# Designing a minibinder against a Salinicoccus Crp/Fnr regulator

The target is a Crp/Fnr family transcriptional regulator from Salinicoccus, possibly a single domain of it.

Target sequence: MFVEYLSSMKVFEALNKEEISAIAEIAYHKNIEKDTHLFHMGEGMTNVYFVVKGNMKIYLIDEEDREQIINFLAKNEMFPHHAILRSDPYLANALSTENSEVVFIDKGTLKV

Starting binder: SNHYNIFELVFLRFERNLKRALKILEEVLKEKGVTDPKLIKKIEDRVYIVQTFTPRPLTLKDVEKVVEQLI

The predicted pose of the binder on its target:
């Protein structure tokens, strides 16, 4: 099931079963209730995320306290894209807009 | 192990898309007469944020939207 999900993702379509299994050994799954933050802007960026189901609102608060929506990310979308090789903090907030499921990988593990 | 090389390719694609977006931004800023270095930096930082959460190259319309929000 977890391996099957990873195999179905476009980002992993070039990987064979042994490679998918290696990713599965380091990947985690998390259920997220509607209206729950996955991370906040400024937090240490340790994880790369993939949406299994549901929807993530990506937004930030500007200096005038106004919400600025960056994007909505849905099934099979990976974020953030710079995370893999960068050490920046999270540059925006991620909030579930519905009950959601994500897979995530510690980016430090990806550099081994 | 090379198990994770696919993620390096994703990052290289992000860098290419970001460079393209910043070139588009340069032209939009010139056209709109934006010259304040602090404002330019703020807009560049926002384009970076938008690109990192957008799984495709940013278009002219995408960049124009960022500029209009900040000027």
């Amino acid at each position: 099931m977890f391996v099957e999900y990873l195999s179905s993702m476009k980002v992993f379509e070039a990987l064979n079963k042994e490679e998918i299994s290696a990713i599965a050994e380091i990947a985690y799954h998390k259920n997220i209730e509607k209206d729950t933050h996955l991370f906040h802007m400024g937090e240490g960026m340790t994880n790369v995320y993939f949406v299994v189901k549901g929807n993530m609102k990506i937004y930030l608060i500007d200096e005038e306290d106004r919400e600025q929506i960056i994007n909505f990310l849905a099934k099979n979308e990976m974020f953030p894209h710079h995370a893999i090789l960068r050490s920046d903090p999270y540059l925006a907030n991620a909030l579930s807009t519905e009950n959601s499921e994500v897979v995530f990988i510690d980016k430090g593990t990806l550099k081994v | 192990s090379n198990h994770y090389n696919i993620f390096e390719l994703v990052f290289l694609r992000f860098e290419r898309n970001l460079k393209r977006a910043l070139k588009i931004l340069e032209e939009v800023l010139k056209e709109k007469g934006v010259t304040d270095p602090k404002l330019i930096k703020k807009i560049e930082d926002r384009v970076y944020i938008v690109q990192t959460f957008t799984p495709r190259p940013l278009t002219l319309k995408d960049v124009e939207k960022v500029v209009e929000q900040l000027i």

Every structure and every shift in binding described here comes from computation, not measurement.

## The loop and the helices

Mutant 1. What is the binding outcome of aspartate in place of the binder's Pro55?

Prediction: an improvement on the start. This loop proline only grazes the target. Aspartate lies against the target's His81 and hydrogen-bonds to it and to the Met78 backbone. Proline's side chain cannot make such bonds, which probably explains the gain. This mutant becomes the running best.

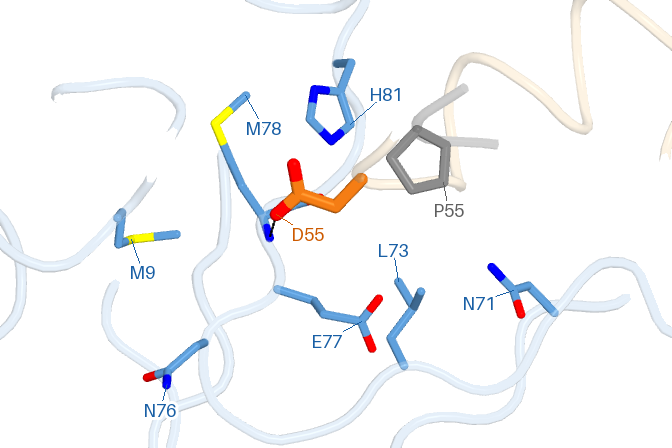
Aspartate (orange) in place of the binder's Pro55 (gray), with target residues in blue, including Glu77, Met78 and His81. These views use one predicted model apiece and draw its polar contacts as dashes; the description keeps to bonds found in a majority of the models.

Mutant 2. How would leucine in place of Ile6, isoleucine in place of Lys42 and arginine in place of Tyr48 change the binder's engagement with the target?

Prediction: engagement weakens. Leucine reaches more of the target, adding Glu19 and Ile23. However, position 42 gives up its salt bridge to the target's Glu63, and position 48 loses hold of His82 and Leu91. These losses may outweigh anything leucine adds.

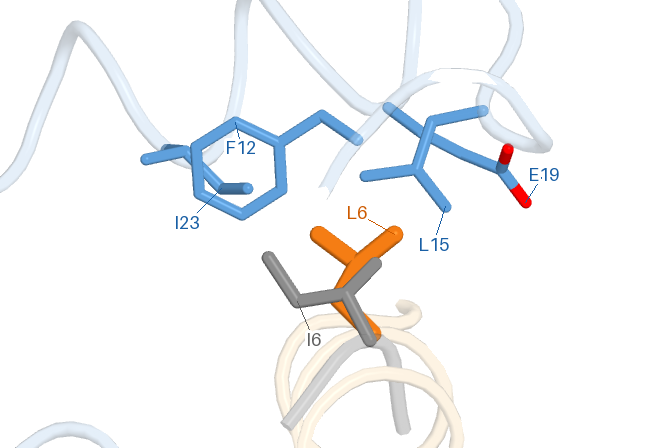
Leucine in place of the binder's Ile6, with target Phe12, Leu15, Glu19 and Ile23.

Mutant 3. Will the target be bound less tightly with isoleucine in place of the binder's Phe7, methionine in place of Leu9 and tyrosine in place of Phe53?

Prediction: yes, less tightly. Tyrosine keeps the old ring's contacts and adds a hydrogen bond to the target's Leu91 backbone, while position 7 trades the target's Ile23 for Leu85. The binder's Thr52 loses side-chain bonds to the target backbone, a possible cost that cannot be traced to one substitution.

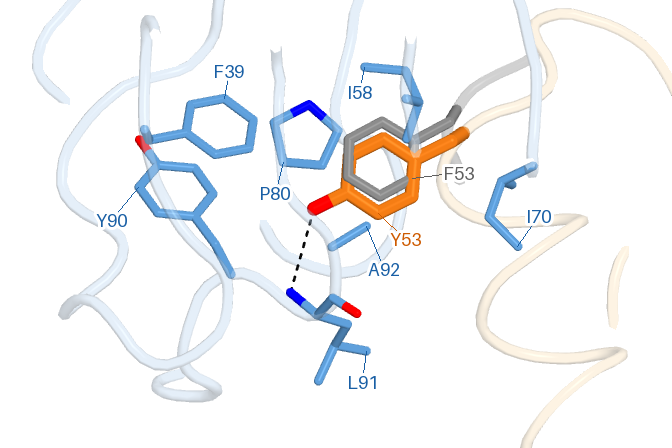
Tyrosine in place of the binder's Phe53, with target Phe39, Ile58, Pro80 and Leu91.

Mutant 4. How do tyrosines in place of Phe7 and Phe11, with isoleucine in place of Asp55, alter the way the binder recognises the target?

Prediction: recognition worsens greatly. Isoleucine cannot make aspartate's hydrogen bonds to the target's Met78 and His81. The binder's Tyr7 exchanges the target's Ile23 for Lys111, while its Tyr11 stays against target Leu85. The missing bonds probably contribute, and a hydroxyl may fit poorly in the oily surroundings of position 7.

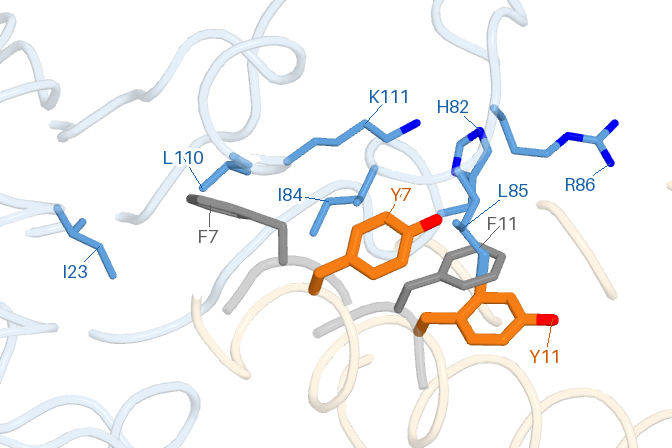
Tyrosines in place of the binder's Phe7 and Phe11, with target Ile23, Ile84, Leu85 and Lys111.

## Around the target's His81 and His82

Mutant 5. How would you rate tyrosine in place of the binder's Phe14 with alanine in place of Arg46: helpful, harmful or neutral?

Prediction: very harmful. Tyrosine rests against the target's His81 and His82 just as phenylalanine does. Alanine gives up arginine's contact with target Leu60, and the binder's Ile49 parts from target Ile70. The visible damage thus lies along the binder's second helix.

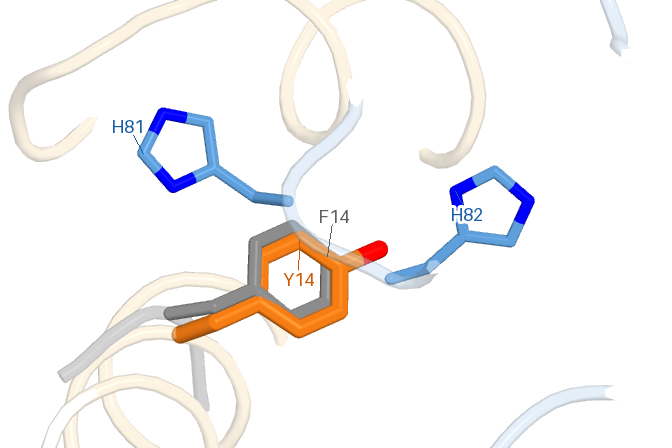
Tyrosine in place of the binder's Phe14, with target His81 and His82.

Mutant 6. What is the binding outcome of leucine in place of the binder's Asn5, tyrosine in place of Phe14 and asparagine in place of Val50?

Prediction: no meaningful shift. Position 5 has no lasting contact either way, tyrosine again meets the target's histidines, and asparagine only brushes target Ile70. Since Tyr14 is tolerated here, alanine is the likelier cause of the previous drop, although the accompanying substitutions could be compensating.

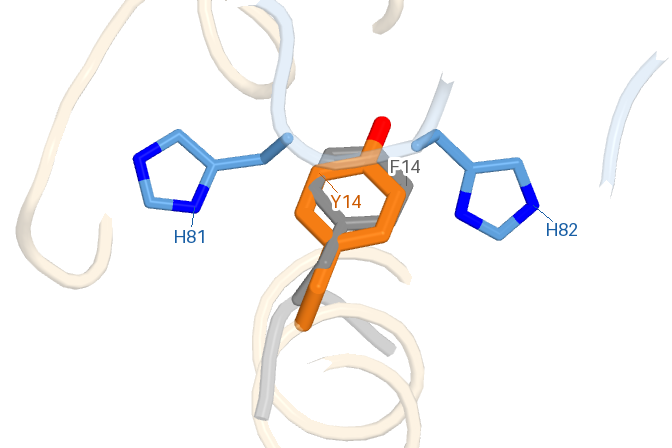
Target His81 and His82 beside tyrosine in place of the binder's Phe14.

Mutant 7. How would isoleucines in place of His3 and Val10, with serine in place of Thr52, change the binder's engagement?

Prediction: engagement strengthens. Where histidine has no firm contact in the running best, Ile3 settles against the target's Ala22, Ile23 and Ile26, a natural match for a nonpolar side chain. Position 10 keeps target Val11 and Met78, and serine hydrogen-bonds to the target's His82 side chain. The credit cannot be divided, and all three substitutions join the running best.

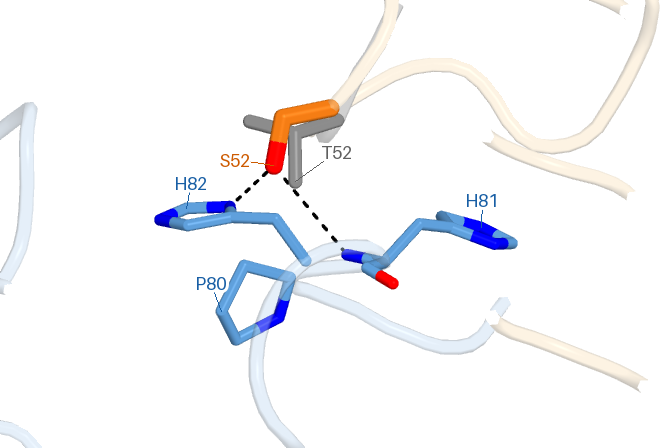
Serine in place of the binder's Thr52, with target Pro80, His81 and His82.

Mutant 8. Will the target be bound less tightly with aspartate in place of the binder's Ser52?

Prediction: no, about equally tightly. Aspartate preserves serine's hydrogen bonds and also reaches the target's Pro80 and His82 backbone, but the binder's Asp55 loses its bond to target His81. Gain and loss may cancel. Serine stays.

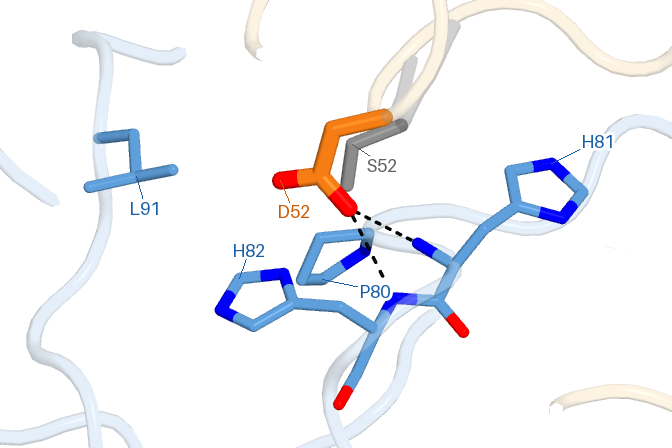
Aspartate in place of the binder's Ser52, with target Pro80, His81, His82 and Leu91.

## The hydrophobic surfaces and their edges

Mutant 9. How do serine in place of Phe11 and leucine in place of Arg46 alter the way the binder recognises the target?

Prediction: recognition improves. The contacts do not explain why. Serine gives up the ring's packing against the target's His82 and Leu85, and leucine only skims target Leu60, Gln68 and Ile70, whereas arginine rests against Leu60. Both substitutions enter the running best.

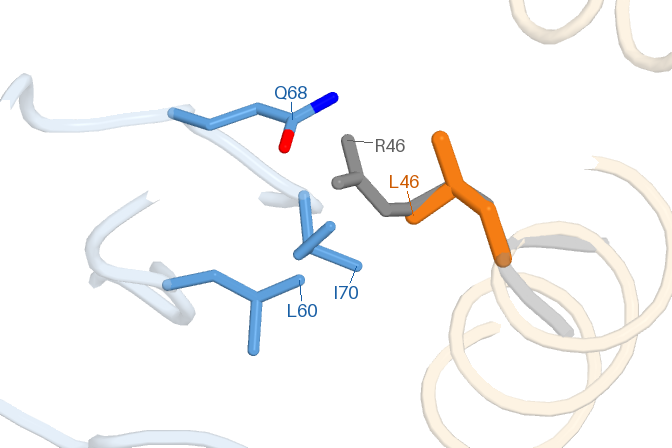
Leucine in place of the binder's Arg46, with target Leu60, Gln68 and Ile70.

Mutant 10. Does serine in place of both the binder's Phe7 and Thr54 help, hurt or make no difference?

Prediction: it hurts. The Phe7 ring nestles among the target's Phe12, Phe50, Ile84, Ile105 and Leu110. Serine hydrogen-bonds to that leucine's backbone but abandons most of the cluster. Position 54 stays at the fringe, so the missing ring is the likelier cause.

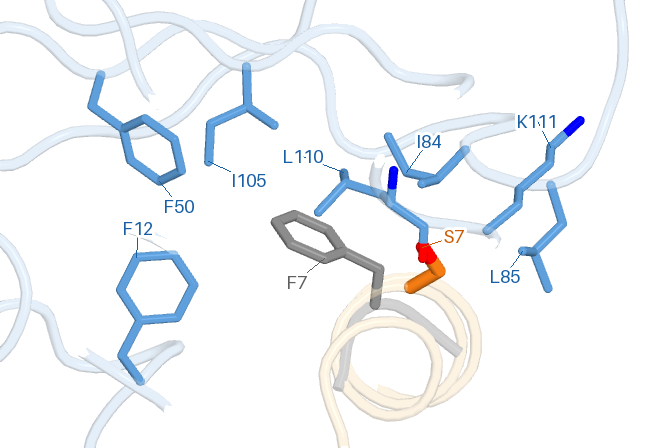
Serine in place of the binder's Phe7, with target Phe12, Phe50, Ile84, Ile105 and Leu110.

Mutant 11. What is the binding outcome of glutamate in place of the binder's Tyr4 and glutamine in place of Ile10?

Prediction: a reduction. Glutamate has only a faint version of tyrosine's contact with the target's Leu85. Glutamine keeps target Val11 and Met78 but loses Phe12 and Ile84. Both substitutions bring polar groups to nonpolar surfaces, and either could be responsible.

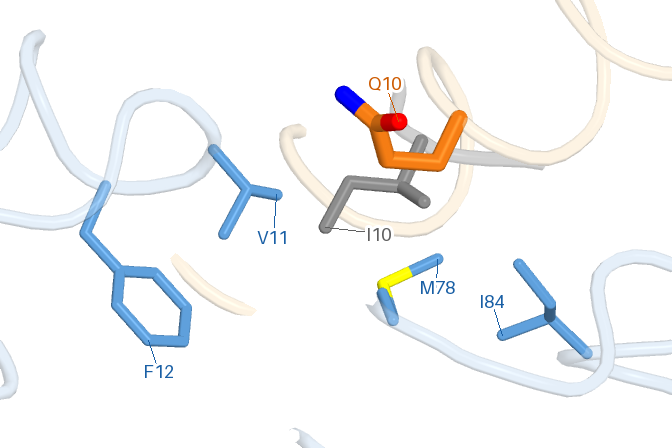
Glutamine in place of the binder's Ile10, with target Val11, Phe12, Met78 and Ile84.

Mutant 12. How would tryptophan in place of Tyr4 and leucine in place of Phe53 change the binder's engagement?

Prediction: engagement weakens sharply. Tryptophan adds contact with the target's Leu110 and Lys111. The binder's Phe53, however, fills a target pocket of Phe39, Ile58, Phe79, Pro80 and Ala92, and its backbone bonds to Asn71. Leucine reaches only target Ile58 and Ile70 and loses that bond, suggesting that a smaller nonpolar group cannot stand in for the ring.

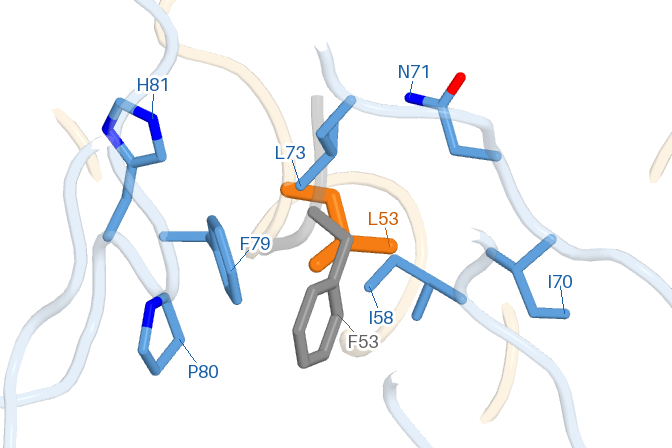
Leucine in place of the binder's Phe53, with target Ile58, Ile70, Asn71 and Phe79.

Mutant 13. Will the target be bound less tightly with leucine in place of the binder's Ile10 and phenylalanine in place of Ser11?

Prediction: yes, less tightly. Leucine, branched differently from isoleucine, loses the target's Phe12 and Ile84. The restored ring meets target His82, Leu85 and Arg86, so broader contact at one position is no guarantee of a better design.

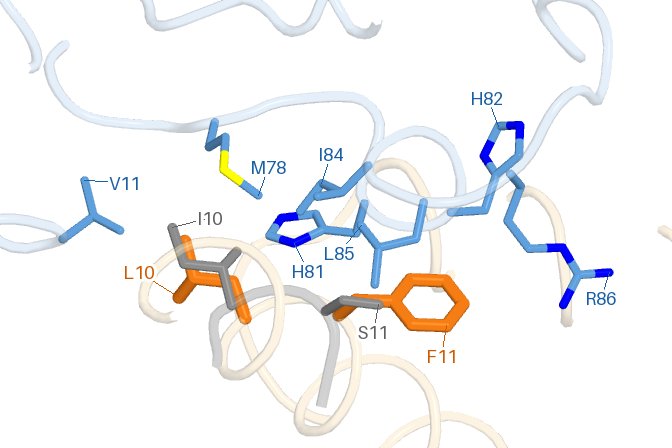
Leucine and phenylalanine in place of the binder's Ile10 and Ser11, with target Met78, His82, Ile84 and Leu85.

Mutant 14. How do leucine in place of Ile10 and arginine in place of Val50 alter the way the binder recognises the target?

Prediction: recognition is essentially unchanged. Leucine sheds the same contacts as before, while arginine stays against the target's Ile70 and hydrogen-bonds to the backbone there and at Ile69. Either arginine offsets a cost of leucine, or leucine is harmless and the binder's Phe11 explains the previous drop. Neither substitution is kept.

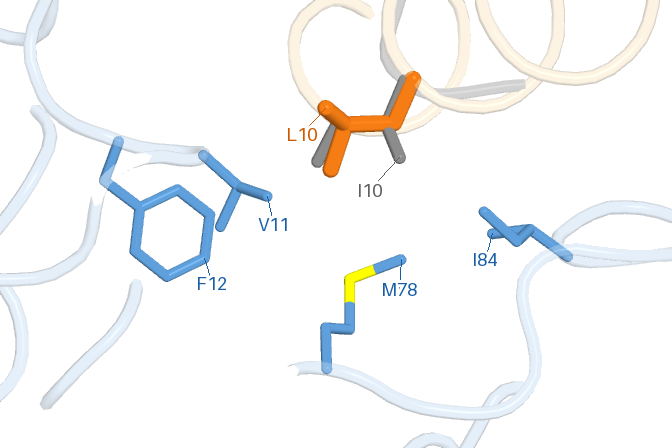
Leucine in place of the binder's Ile10, with target Val11, Phe12, Met78 and Ile84.

## Polar contacts and the first helix

Mutant 15. Is isoleucine in place of the binder's Ser52 helpful, harmful or neutral?

Prediction: harmful. Isoleucine lies against the target's Pro80 and His82, and the main-chain bond to His81 survives. The hydroxyl's bonds to both histidines vanish. As the sole substitution, it suggests that this site favors a hydrogen-bonding side chain, consistent with aspartate being tolerated.

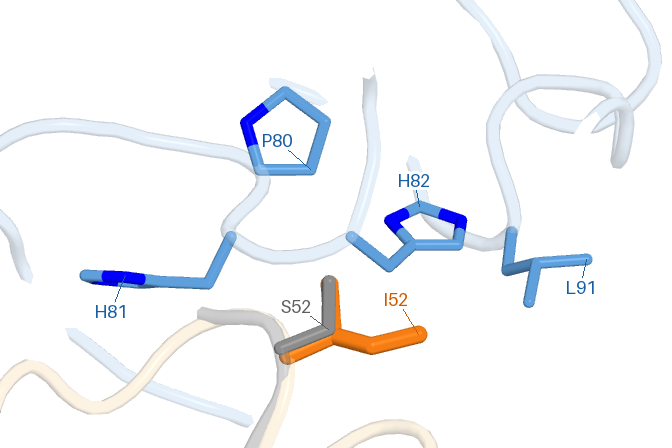
Isoleucine in place of the binder's Ser52, with target Pro80, His81, His82 and Leu91.

Mutant 16. What is the binding outcome of threonine in place of the binder's Tyr4?

Prediction: no meaningful shift. Threonine leaves the target's Leu85 but touches Val112 and hydrogen-bonds to the Leu110 backbone. A ring appears dispensable here, though the running best keeps its tyrosine.

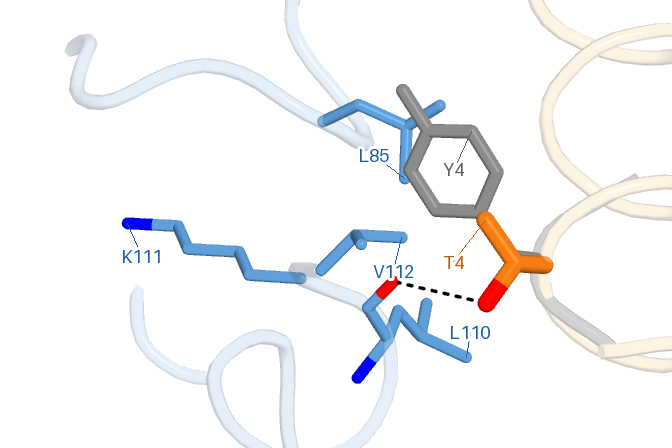
Threonine in place of the binder's Tyr4, with target Leu85, Leu110, Lys111 and Val112.

Mutant 17. How would histidine in place of Tyr4, asparagine in place of Ser52 and isoleucine in place of Phe53 change the binder's engagement?

Prediction: engagement weakens greatly. Histidine finds the target's Leu110 backbone, and asparagine maintains the bonds to target His81 and His82. Isoleucine touches the target's Asn71, Leu73 and Phe79 but misses most of the pocket. As in mutant 12, losing the ring at position 53 is the likeliest cause, though neither mutant isolates it.

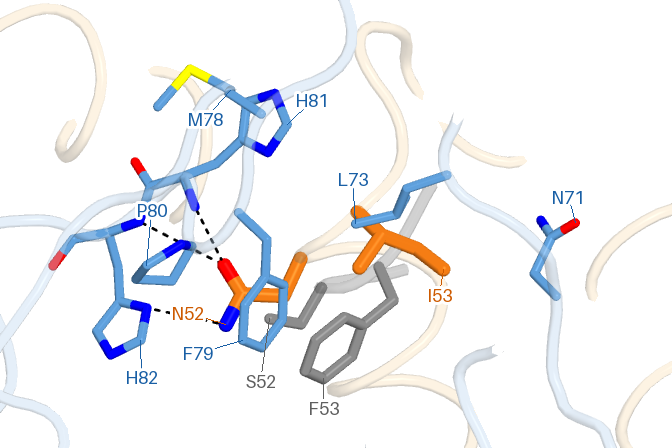
Isoleucine and asparagine in place of the binder's Phe53 and Ser52, with target Asn71, Phe79, His81 and His82.

Mutant 18. Will the target be bound less tightly with methionine in place of the binder's Arg13?

Prediction: yes, less tightly. Arginine only grazes the target's Val11 and methionine makes no lasting contact, so direct interactions explain little. The effect may be indirect, since the binder's Ile6 and Ile10 lose touch with the target's Ile23 and Phe12, respectively. Arginine stays.

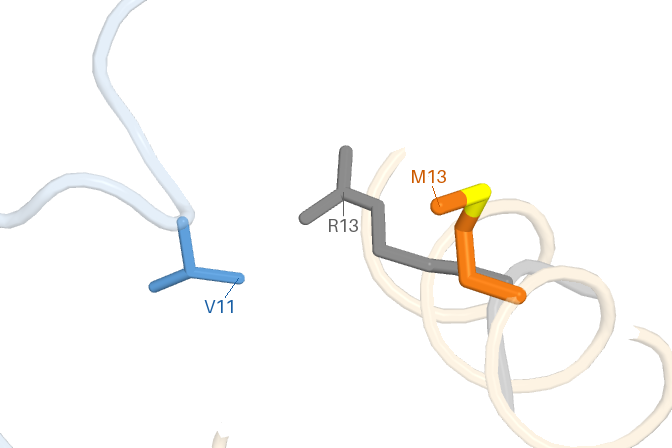
Methionine in place of the binder's Arg13, with target Val11.

## The whole interface

The best design overall is mutant 9, predicted to bind far better than the start. Its substitutions give it Ile3, Ile10, Ser11, Leu46, Ser52 and Asp55.

Final binder: SNIYNIFELISLRFERNLKRALKILEEVLKEKGVTDPKLIKKIEDLVYIVQSFTDRPLTLKDVEKVVEQLI

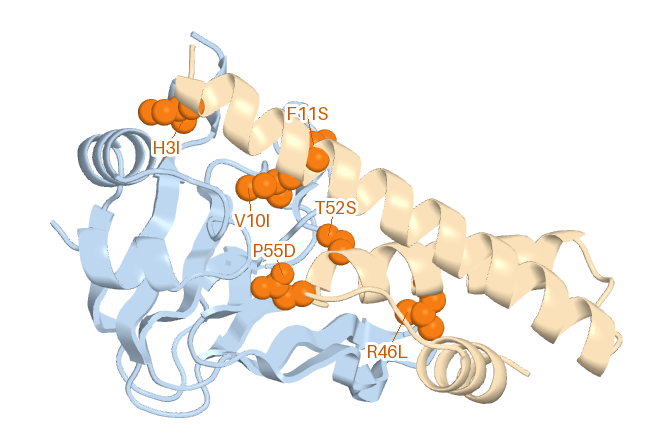
The final complex, with the target pale blue, the binder pale orange and side chains that differ from the start as orange spheres.

The predictions favor a nonpolar face on the binder's first helix: Ile3 against the target's Ala22, Ile23 and Ile26, and Phe7 and Ile10 against the target surface around Phe12 and Ile84. On the second helix, they favor phenylalanine at position 53, filling the target pocket lined by Phe39, Ile58 and Phe79.

Beside that ring they favor small hydrogen-bonding side chains: serine or aspartate at binder position 52 for the target's His81 and His82, and aspartate at 55 for its Met78 and His81. The binder's Arg13 appears worth keeping, as do Lys42 and Tyr48, though those two are only tested together. Ser11 with Leu46 is favored for unclear reasons, and positions 4 and 50 allow some variety.

The predictions argue against isoleucine at binder position 52 and methionine at 13. With less certainty, because other substitutions accompany them, they also disfavor replacing Phe7 or Phe53, even with tyrosine, and placing glutamine at 10, alanine at 46 or isoleucine at 55.